# Substitutions in a minibinder against a Knr4/Smi1-like protein

A phenylalanine on a helical stretch of the target stood out in this site, with five side chains of the starting binder gathered around it. The target was a Knr4/Smi1-like domain-containing protein from Rhizobiaceae, and the binder was a 68-residue miniprotein. All structures and binding effects here were computed and would need confirming by experiment.

Target sequence: MIKELEQLIDLDHEGELSSLKPASDSDVVTIAALYPGISKRYLEFIREVGTGSTTRGFNIYEPEPARLIEQHSSFQIYQSDFHRKLFGRRPDGDVIPADAITIADTGASWRYCLCPSFGEAVFCLDMAGPTFETVSESFLSFVADTVLLNGLK

Starting binder: SNFYDKPSEEYKEELKEKAKKFIKENPDDMSDPNSEDYKQMIKQIRFFFQDSPQSPEEILKDWKKEVQ

Structure prediction before any mutation:
Amino acid sequence: MIKELEQLIDLDHEGELSSLKPASDSDVVTIAALYPGISKRYLEFIREVGTGSTTRGFNIYEPEPARLIEQHSSFQIYQSDFHRKLFGRRPDGDVIPADAITIADTGASWRYCLCPSFGEAVFCLDMAGPTFETVSESFLSFVADTVLLNGLK
Amino acid sequence: SNFYDKPSEEYKEELKEKAKKFIKENPDDMSDPNSEDYKQMIKQIRFFFQDSPQSPEEILKDWKKEVQ
Repeated sequence: MIKELEQLIDLDHEGELSSLKPASDSDVVTIAALYPGISKRYLEFIREVGTGSTTRGFNIYEPEPARLIEQHSSFQIYQSDFHRKLFGRRPDGDVIPADAITIADTGASWRYCLCPSFGEAVFCLDMAGPTFETVSESFLSFVADTVLLNGLK
Repeated sequence: SNFYDKPSEEYKEELKEKAKKFIKENPDDMSDPNSEDYKQMIKQIRFFFQDSPQSPEEILKDWKKEVQ
């Protein structure tokens, strides 16, 4: 277990991560093969701490391609011309990197992503924009700052 | 999981506010089920209020009363 992860677990004074279930070594190997260059910090986290919902309702899960949201009815509703007309928003261009993968959410209209071509950073894909913006320099910083301290806002 | 299929309560309220403004500004279209804008409004309501026991048409009718 890397030292940064040990320090993160020590920050979890209220046991918010206790409901997560560690991924098997075979699952981690499979994920690493599917997404070359994926954050090692994220892989160590899901192996040692796990995936699932935190006790306060923050969902952390195994990765899937971020572009799969384009097949979901919610994305089609949010990106419809009429929805944009209601909200007065201008359409943006294609903001989703081809190698973006979703790994967390709170059930809202945005998803937290990794993007291996951009290194260790964590991004927020807001389907309503759409926008794809950096929210943390690494997955472990993301957990410390967003999941543990601010998770249900 | 269906994380993508359920907007937040805050987003539902924002959608309601925007829809009521649109209804106030477009009363003829919101009274014509054959209008494209009417059909699109129904799709928005159906998605955002999918857990409601009311139909989208009933919800729209209530919102039309609220803006009169």

That phenylalanine, Phe82, lay in a target patch running from Ile77 to Phe87. Binder helices 1 and 3 covered the patch, while the N-terminal loop reached target Ser73. Each round modified the template, meaning the best design so far.

## Round 1: D5E

Predicted binding of the D5E variant was on a par with the template, which was retained. In the binder's loop, Asp5 had hydrogen-bonded to target Ser73. The longer glutamate bonded to Ser74 instead, touched Met127 and formed a salt bridge with Arg111. Binder Phe48 meanwhile lost contact with target Ile77.

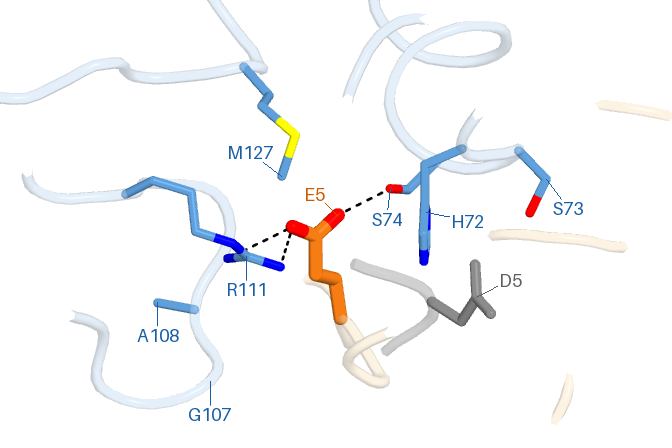
D5E, with the old side chain gray, the new one orange, and target residues including Ser73, Ser74 and Arg111 blue. The close-ups each come from a single predicted structure, whose polar contacts are dashed; the text counts only contacts that most of the models share.

## Round 2: F22D

The F22D variant was predicted to associate far less readily than the template. Phe22, on binder helix 1, had rested against target Phe82, Lys85 and Leu86, and the variant could not be placed reliably. A short, charged side chain probably made a poor cover for this largely nonpolar surface.

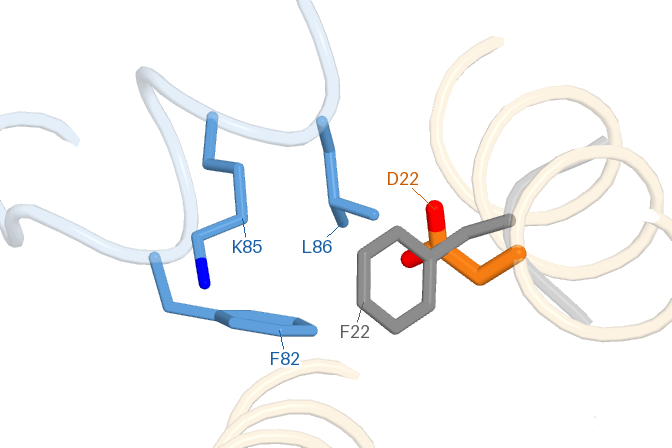
F22D laid onto the earlier pose, beside target Phe82, Lys85 and Leu86.

## Round 3: F3Y

Taken alone, F3Y appeared neutral for computed binding and was not kept. Binder Phe3 had only grazed target Arg111, whereas tyrosine lay against Asp105 and Gly107. Binder Asp5 also reached target Met127, but these added loop contacts brought no evident benefit.

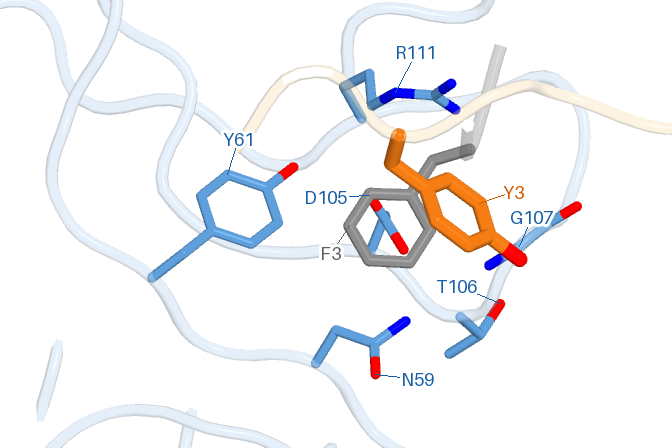
F3Y near target Asp105, Gly107 and Arg111.

## Round 4: Q44H

For Q44H, the prediction was parity, leaving the template unchanged. Gln44, on binder helix 3, had hydrogen-bonded to target Ser80 and His83. Histidine kept the His83 bond and the packing against Phe82 and His83, exchanging the Ser80 bond for contact with Ile77. Binder Phe48 lost its own Ile77 contact.

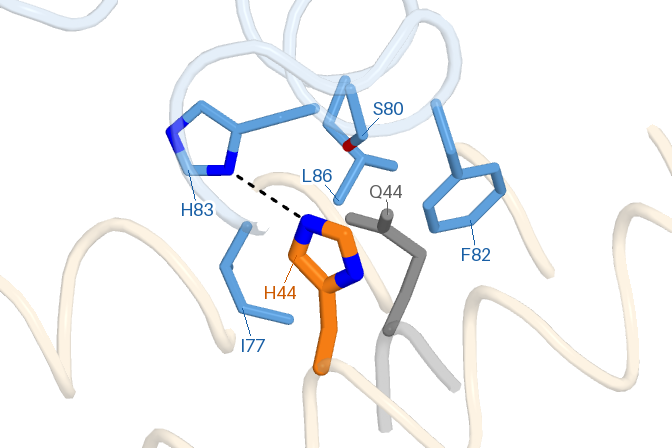
Q44H among target Ile77, Ser80, Phe82 and His83.

## Round 5: F48Y

The F48Y variant was expected to bind less readily than the template. Phe48, on binder helix 3, had nestled against target Ile77, Tyr78 and His83. No dependable pose emerged with tyrosine, whose hydroxyl may have been hard to accommodate there.

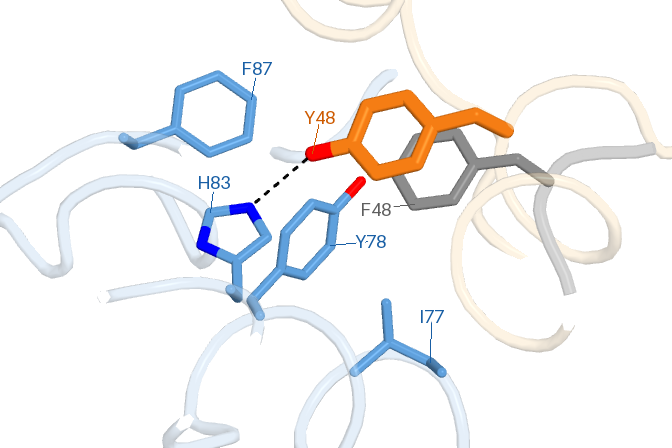
F48Y beside target Ile77, Tyr78, His83 and Phe87.

## Round 6: K18A

By itself, K18A made little difference to modelled binding and was set aside. Alanine on binder helix 1 still touched target Leu86 and Phe87, suggesting that lysine's long chain and charge contributed little.

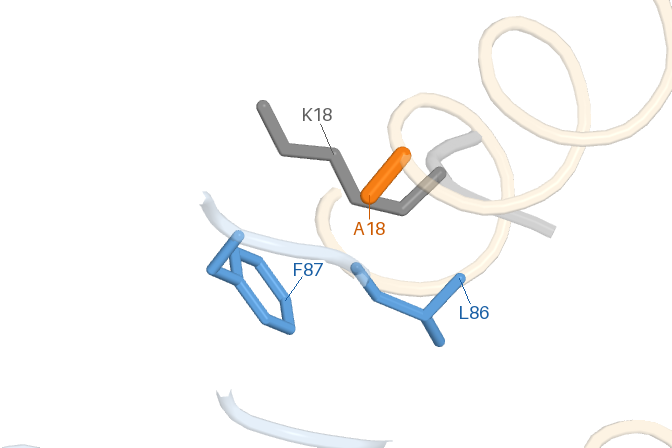
K18A next to target Leu86 and Phe87.

## Round 7: F48V

Computed binding for F48V showed a loss relative to the template. The variant had no trustworthy pose, but a small, branched valine probably could not span target Ile77, Tyr78 and His83 as the binder's phenyl ring had.

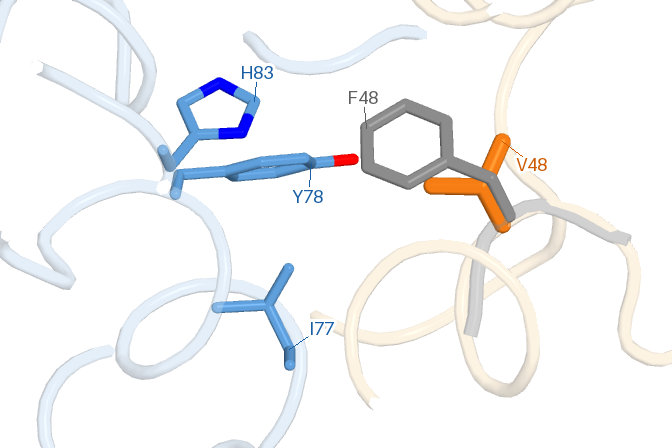
F48V laid onto the earlier pose, with target Ile77, Tyr78 and His83.

## Round 8: E14F, K18V and D37M

With E14F, K18V and D37M, the binder was predicted to associate far less readily than the template. Its Glu14 and Lys18 had both touched target Phe87, while Asp37 on helix 3 had met Phe82 and paired with Lys85. Methionine could not preserve that salt bridge, and valine is a poor helix former. Without a reliable pose, however, the cause remained uncertain, and no substitution could be singled out.

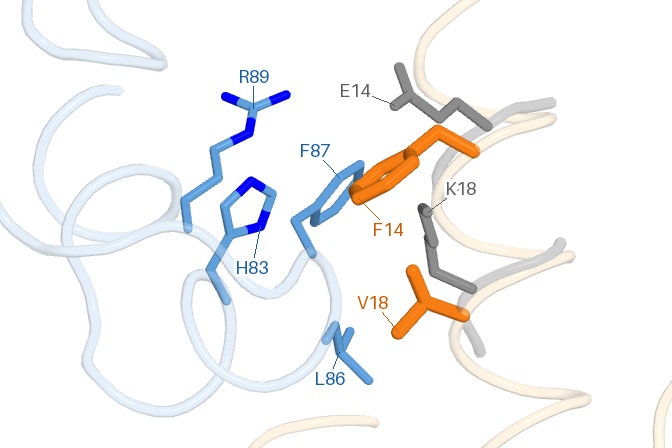
E14F and K18V laid onto the earlier pose, near target Leu86, Phe87 and Arg89.

## Round 9: F3W

Alone, F3W looked neutral in the predictions and was not adopted. The larger ring in the binder's loop settled against target Ala108 and Arg111, and binder Gln44 gained a hydrogen bond to the backbone of target Ile77. As with tyrosine, more contact at position 3 did not seem to help.

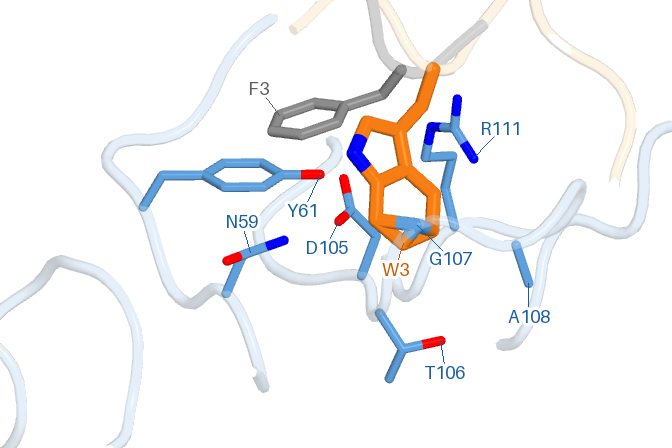
F3W near target Gly107, Ala108 and Arg111.

## Round 10: K6H

Modelled binding of K6H roughly matched the template, which stayed in place. Lys6 in the binder's loop had only brushed target Gly107, and histidine made no persistent contact, so little seemed to depend on this side chain.

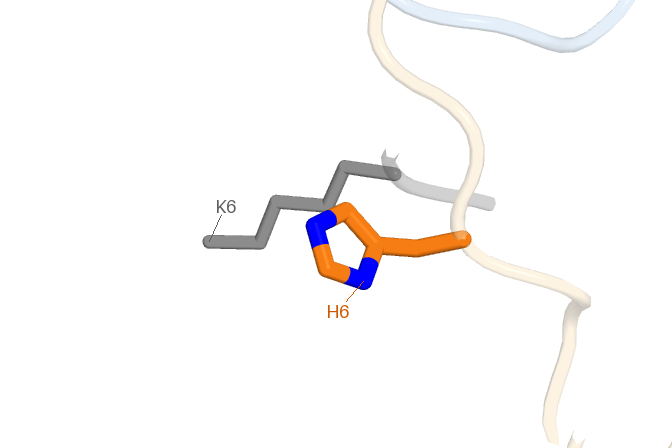
K6H, with no target residue close enough to be drawn.

## Round 11: Y11D, K18L and F48H

The variant carrying Y11D, K18L and F48H was expected to bind far less readily than the template. Tyr11, on binder helix 1, had contacted target Tyr78, Phe87 and Ser109 and hydrogen-bonded to His83. Making both Tyr11 and Phe48 smaller and more polar plausibly undermined packing around target Tyr78, while K18L altered the side chain facing Leu86 and Phe87. No convincing pose was found, and the three effects could not be separated.

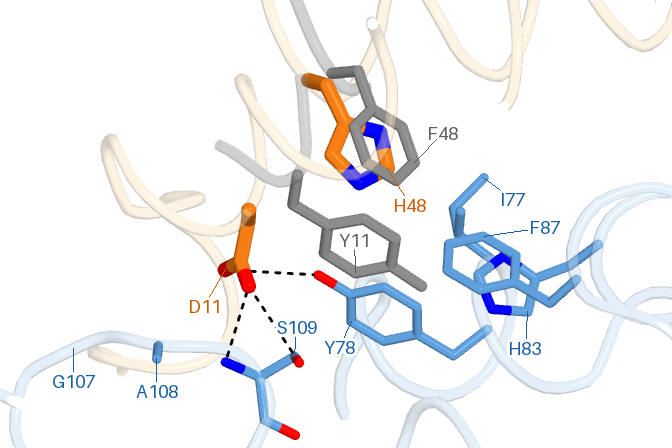
Y11D and F48H with target Tyr78, His83, Phe87 and Ser109.

## Round 12: Y11R

On its own, Y11R appeared to favor predicted binding, and the variant became the template. Arginine kept contact with target Tyr78, gave up His83 and Phe87, and formed a hydrogen bond to Ser109 and a salt bridge with Asp126. Binder Lys6 gained a backbone-to-backbone hydrogen bond with target Gly107. These polar links probably outweighed the lost packing and the nearby positive charge of target Arg89.

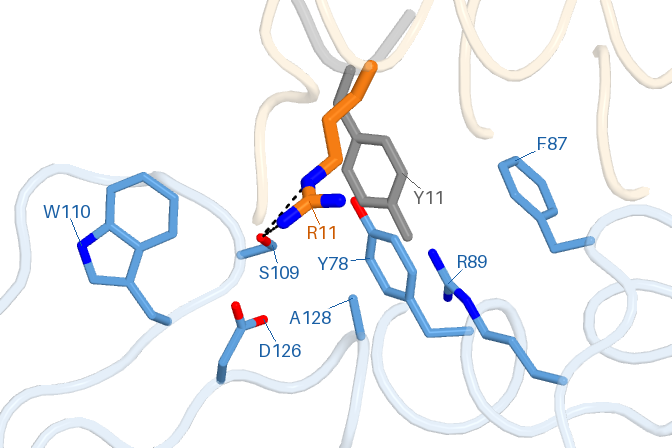
Y11R among target Tyr78, Arg89, Ser109 and Asp126.

## Round 13: Y4E, D5F and K43L

Together, Y4E, D5F and K43L gave a computed loss against the new template. There, binder Asp5 had hydrogen-bonded to target Tyr78 and the Ser109 backbone, whereas phenylalanine merely leaned on Ser109 and Arg111. Binder Glu4 gained a bond to target Ser73, but the link from binder Lys6 to target Gly107 disappeared. Position 43 on helix 3 scarcely reached target Ile77 either way. The lost loop hydrogen bonds offered a plausible explanation, though no substitution was isolated.

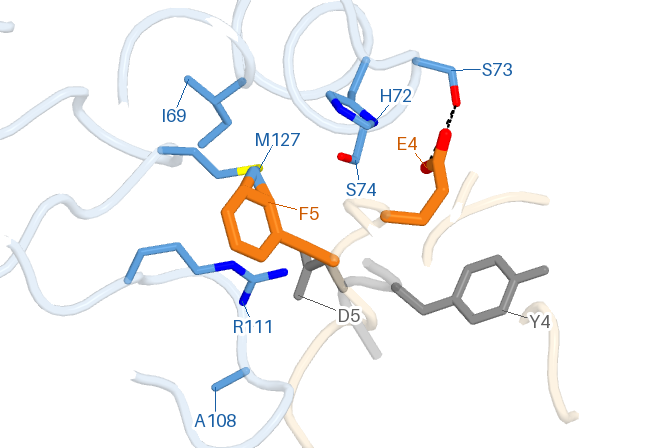
Y4E and D5F near target Ser73, Ser74, Arg111 and Met127.

## Round 14: Q44H

Added to the Arg11 template, Q44H was predicted to make association less favorable and was dropped. Histidine again traded the bond to target Ser80 for contact with Ile77, and binder Arg11 no longer lay near target Arg89. These contacts did not explain why a previously neutral exchange now carried a cost.

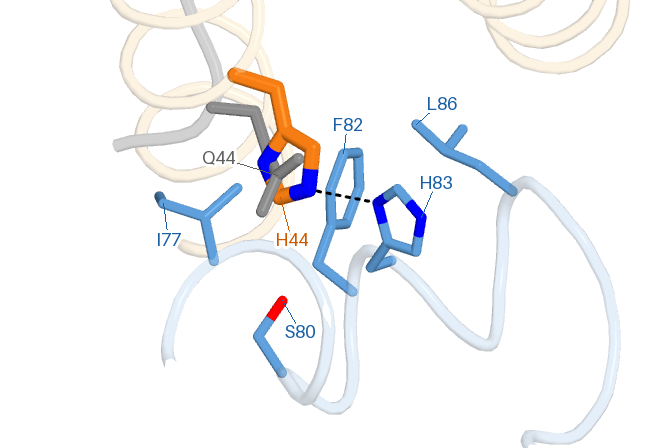
Q44H with target Ile77, Ser80, Phe82 and His83.

## Round 15: E14A

Taken alone, E14A appeared to favor modelled binding greatly, giving a new template. Alanine on binder helix 1 retained contact with target Phe87. Binder Asp5 gained a salt bridge with target Arg111, and binder Gln44 a bond to the Ile77 backbone, while binder Arg11 lost both its Ser109 bond and its proximity to Arg89. Alanine may have steadied the helix and removed a charge beside a nonpolar ring, although the contacts hardly accounted for so large a gain.

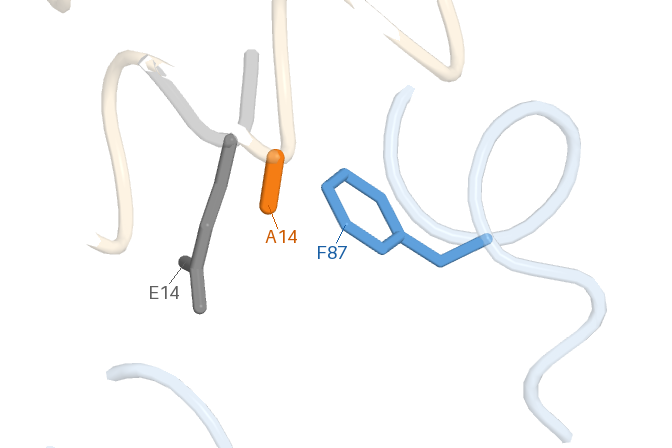
E14A beside target Phe87.

## Round 16: D37L, Q44L and F48L

For D37L, Q44L and F48L combined, the predicted result was a large loss relative to the template. Leucines on binder helix 3 could not reproduce the Asp37 salt bridge to target Lys85, the Gln44 hydrogen bonds or the flat Phe48 ring. The variant could not be positioned with confidence, and the share of each substitution remained unknown.

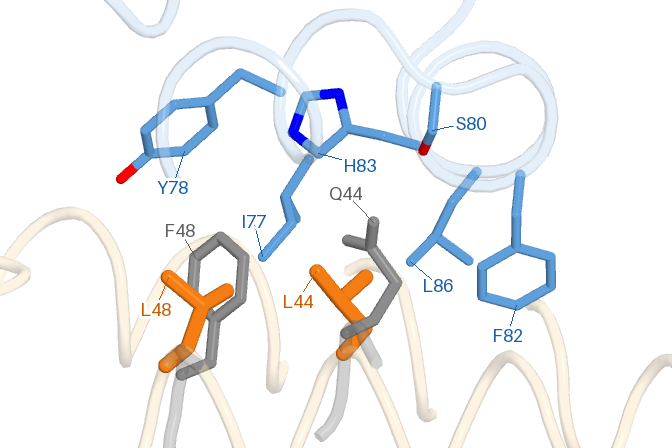
Q44L and F48L with target Tyr78, Ser80, Phe82 and His83.

## Round 17: F48T

The F48T variant was computed to associate far less readily than the template. Binder Phe48 had pressed against target Tyr78 and His83, but threonine only skimmed Tyr78, and binder Gln44 lost its bond to His83. The ring thus seemed to support the neighboring polar contact as well as fill space.

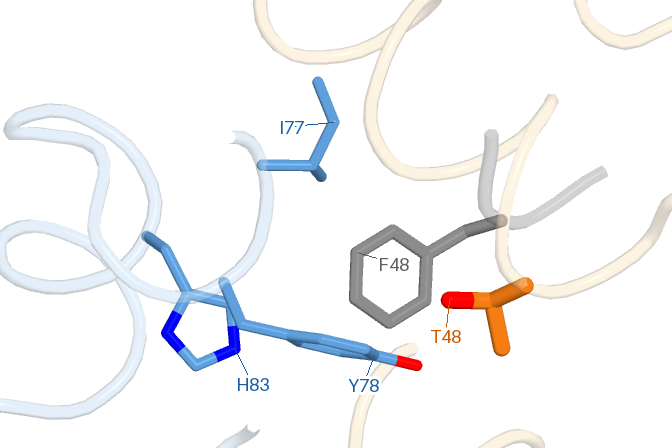
F48T facing target Ile77, Tyr78 and His83.

## Round 18: Y4R, K18R and Q44H

As a set, Y4R, K18R and Q44H appeared to favor predicted binding, and all were kept. Binder Tyr4 had touched target Gly107, whereas Arg4 hydrogen-bonded to His72 and, through its backbone, to Arg111. Binder Arg18 added a bond to the backbone of target Leu86, and His44 kept the bond to His83 but not those to Ser80 and Ile77.

Elsewhere, binder Phe3 reached target Ser73, Asp5 exchanged its Arg111 salt bridge for a bond to Ser109, and Phe22 lost contact with Lys85. Since Q44H alone had never helped on earlier templates, the arginines were plausible contributors, but neither was tested separately.

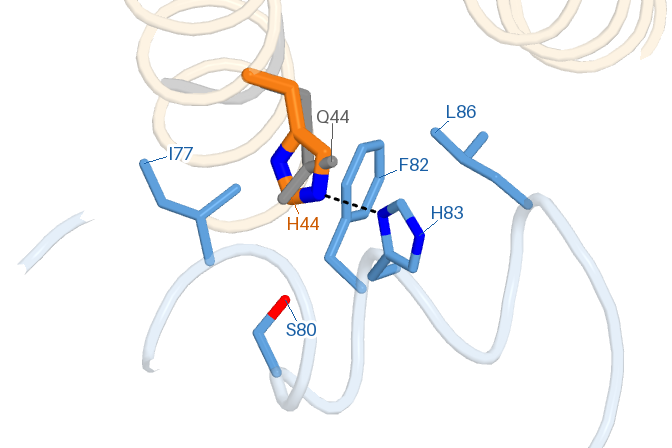
Q44H beside target Ile77, Phe82, His83 and Leu86.

## What the predictions favored

The round 18 design was the best overall, with far better predicted binding than the start and a confidently modelled interface. It carried Y4R, Y11R, E14A, K18R and Q44H.

Final binder: SNFRDKPSEERKEALKERAKKFIKENPDDMSDPNSEDYKQMIKHIRFFFQDSPQSPEEILKDWKKEVQ

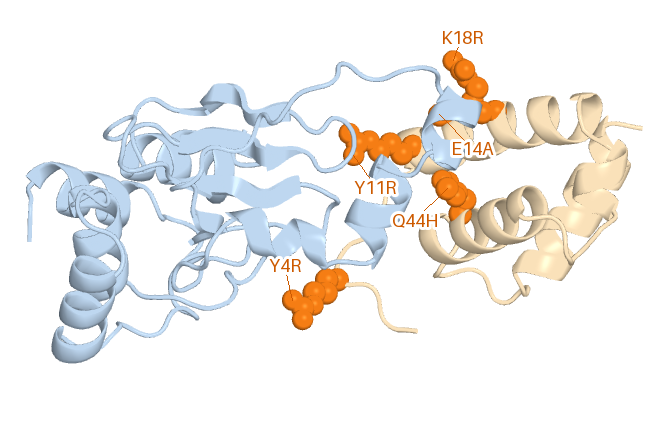
The final complex, with the target pale blue, the binder pale orange and side chains that differ from the start as orange spheres.

The predictions favored a nonpolar core, with binder Phe22 against target Phe82 and Leu86, and binder Phe48 against Tyr78 and His83. Binder Leu15, Gln40, Met41 and Phe47 completed this surface but were never varied. Around it, the models preferred arginine at position 11, reaching target Asp126, and a small, uncharged alanine at 14, beside target Phe87. The best design also kept Asp37 paired with target Lys85, a hydrogen-bonding side chain at 44 for target His83, and polar links from binder Arg4, Asp5 and Arg18.

Positions 3 and 6 were indifferent to the substitutions tried. The predictions argued against aspartate at 22 and against replacing Phe48, even with tyrosine. Nonpolar replacements at 5, 37 and 44 also accompanied predicted losses, though only in combinations.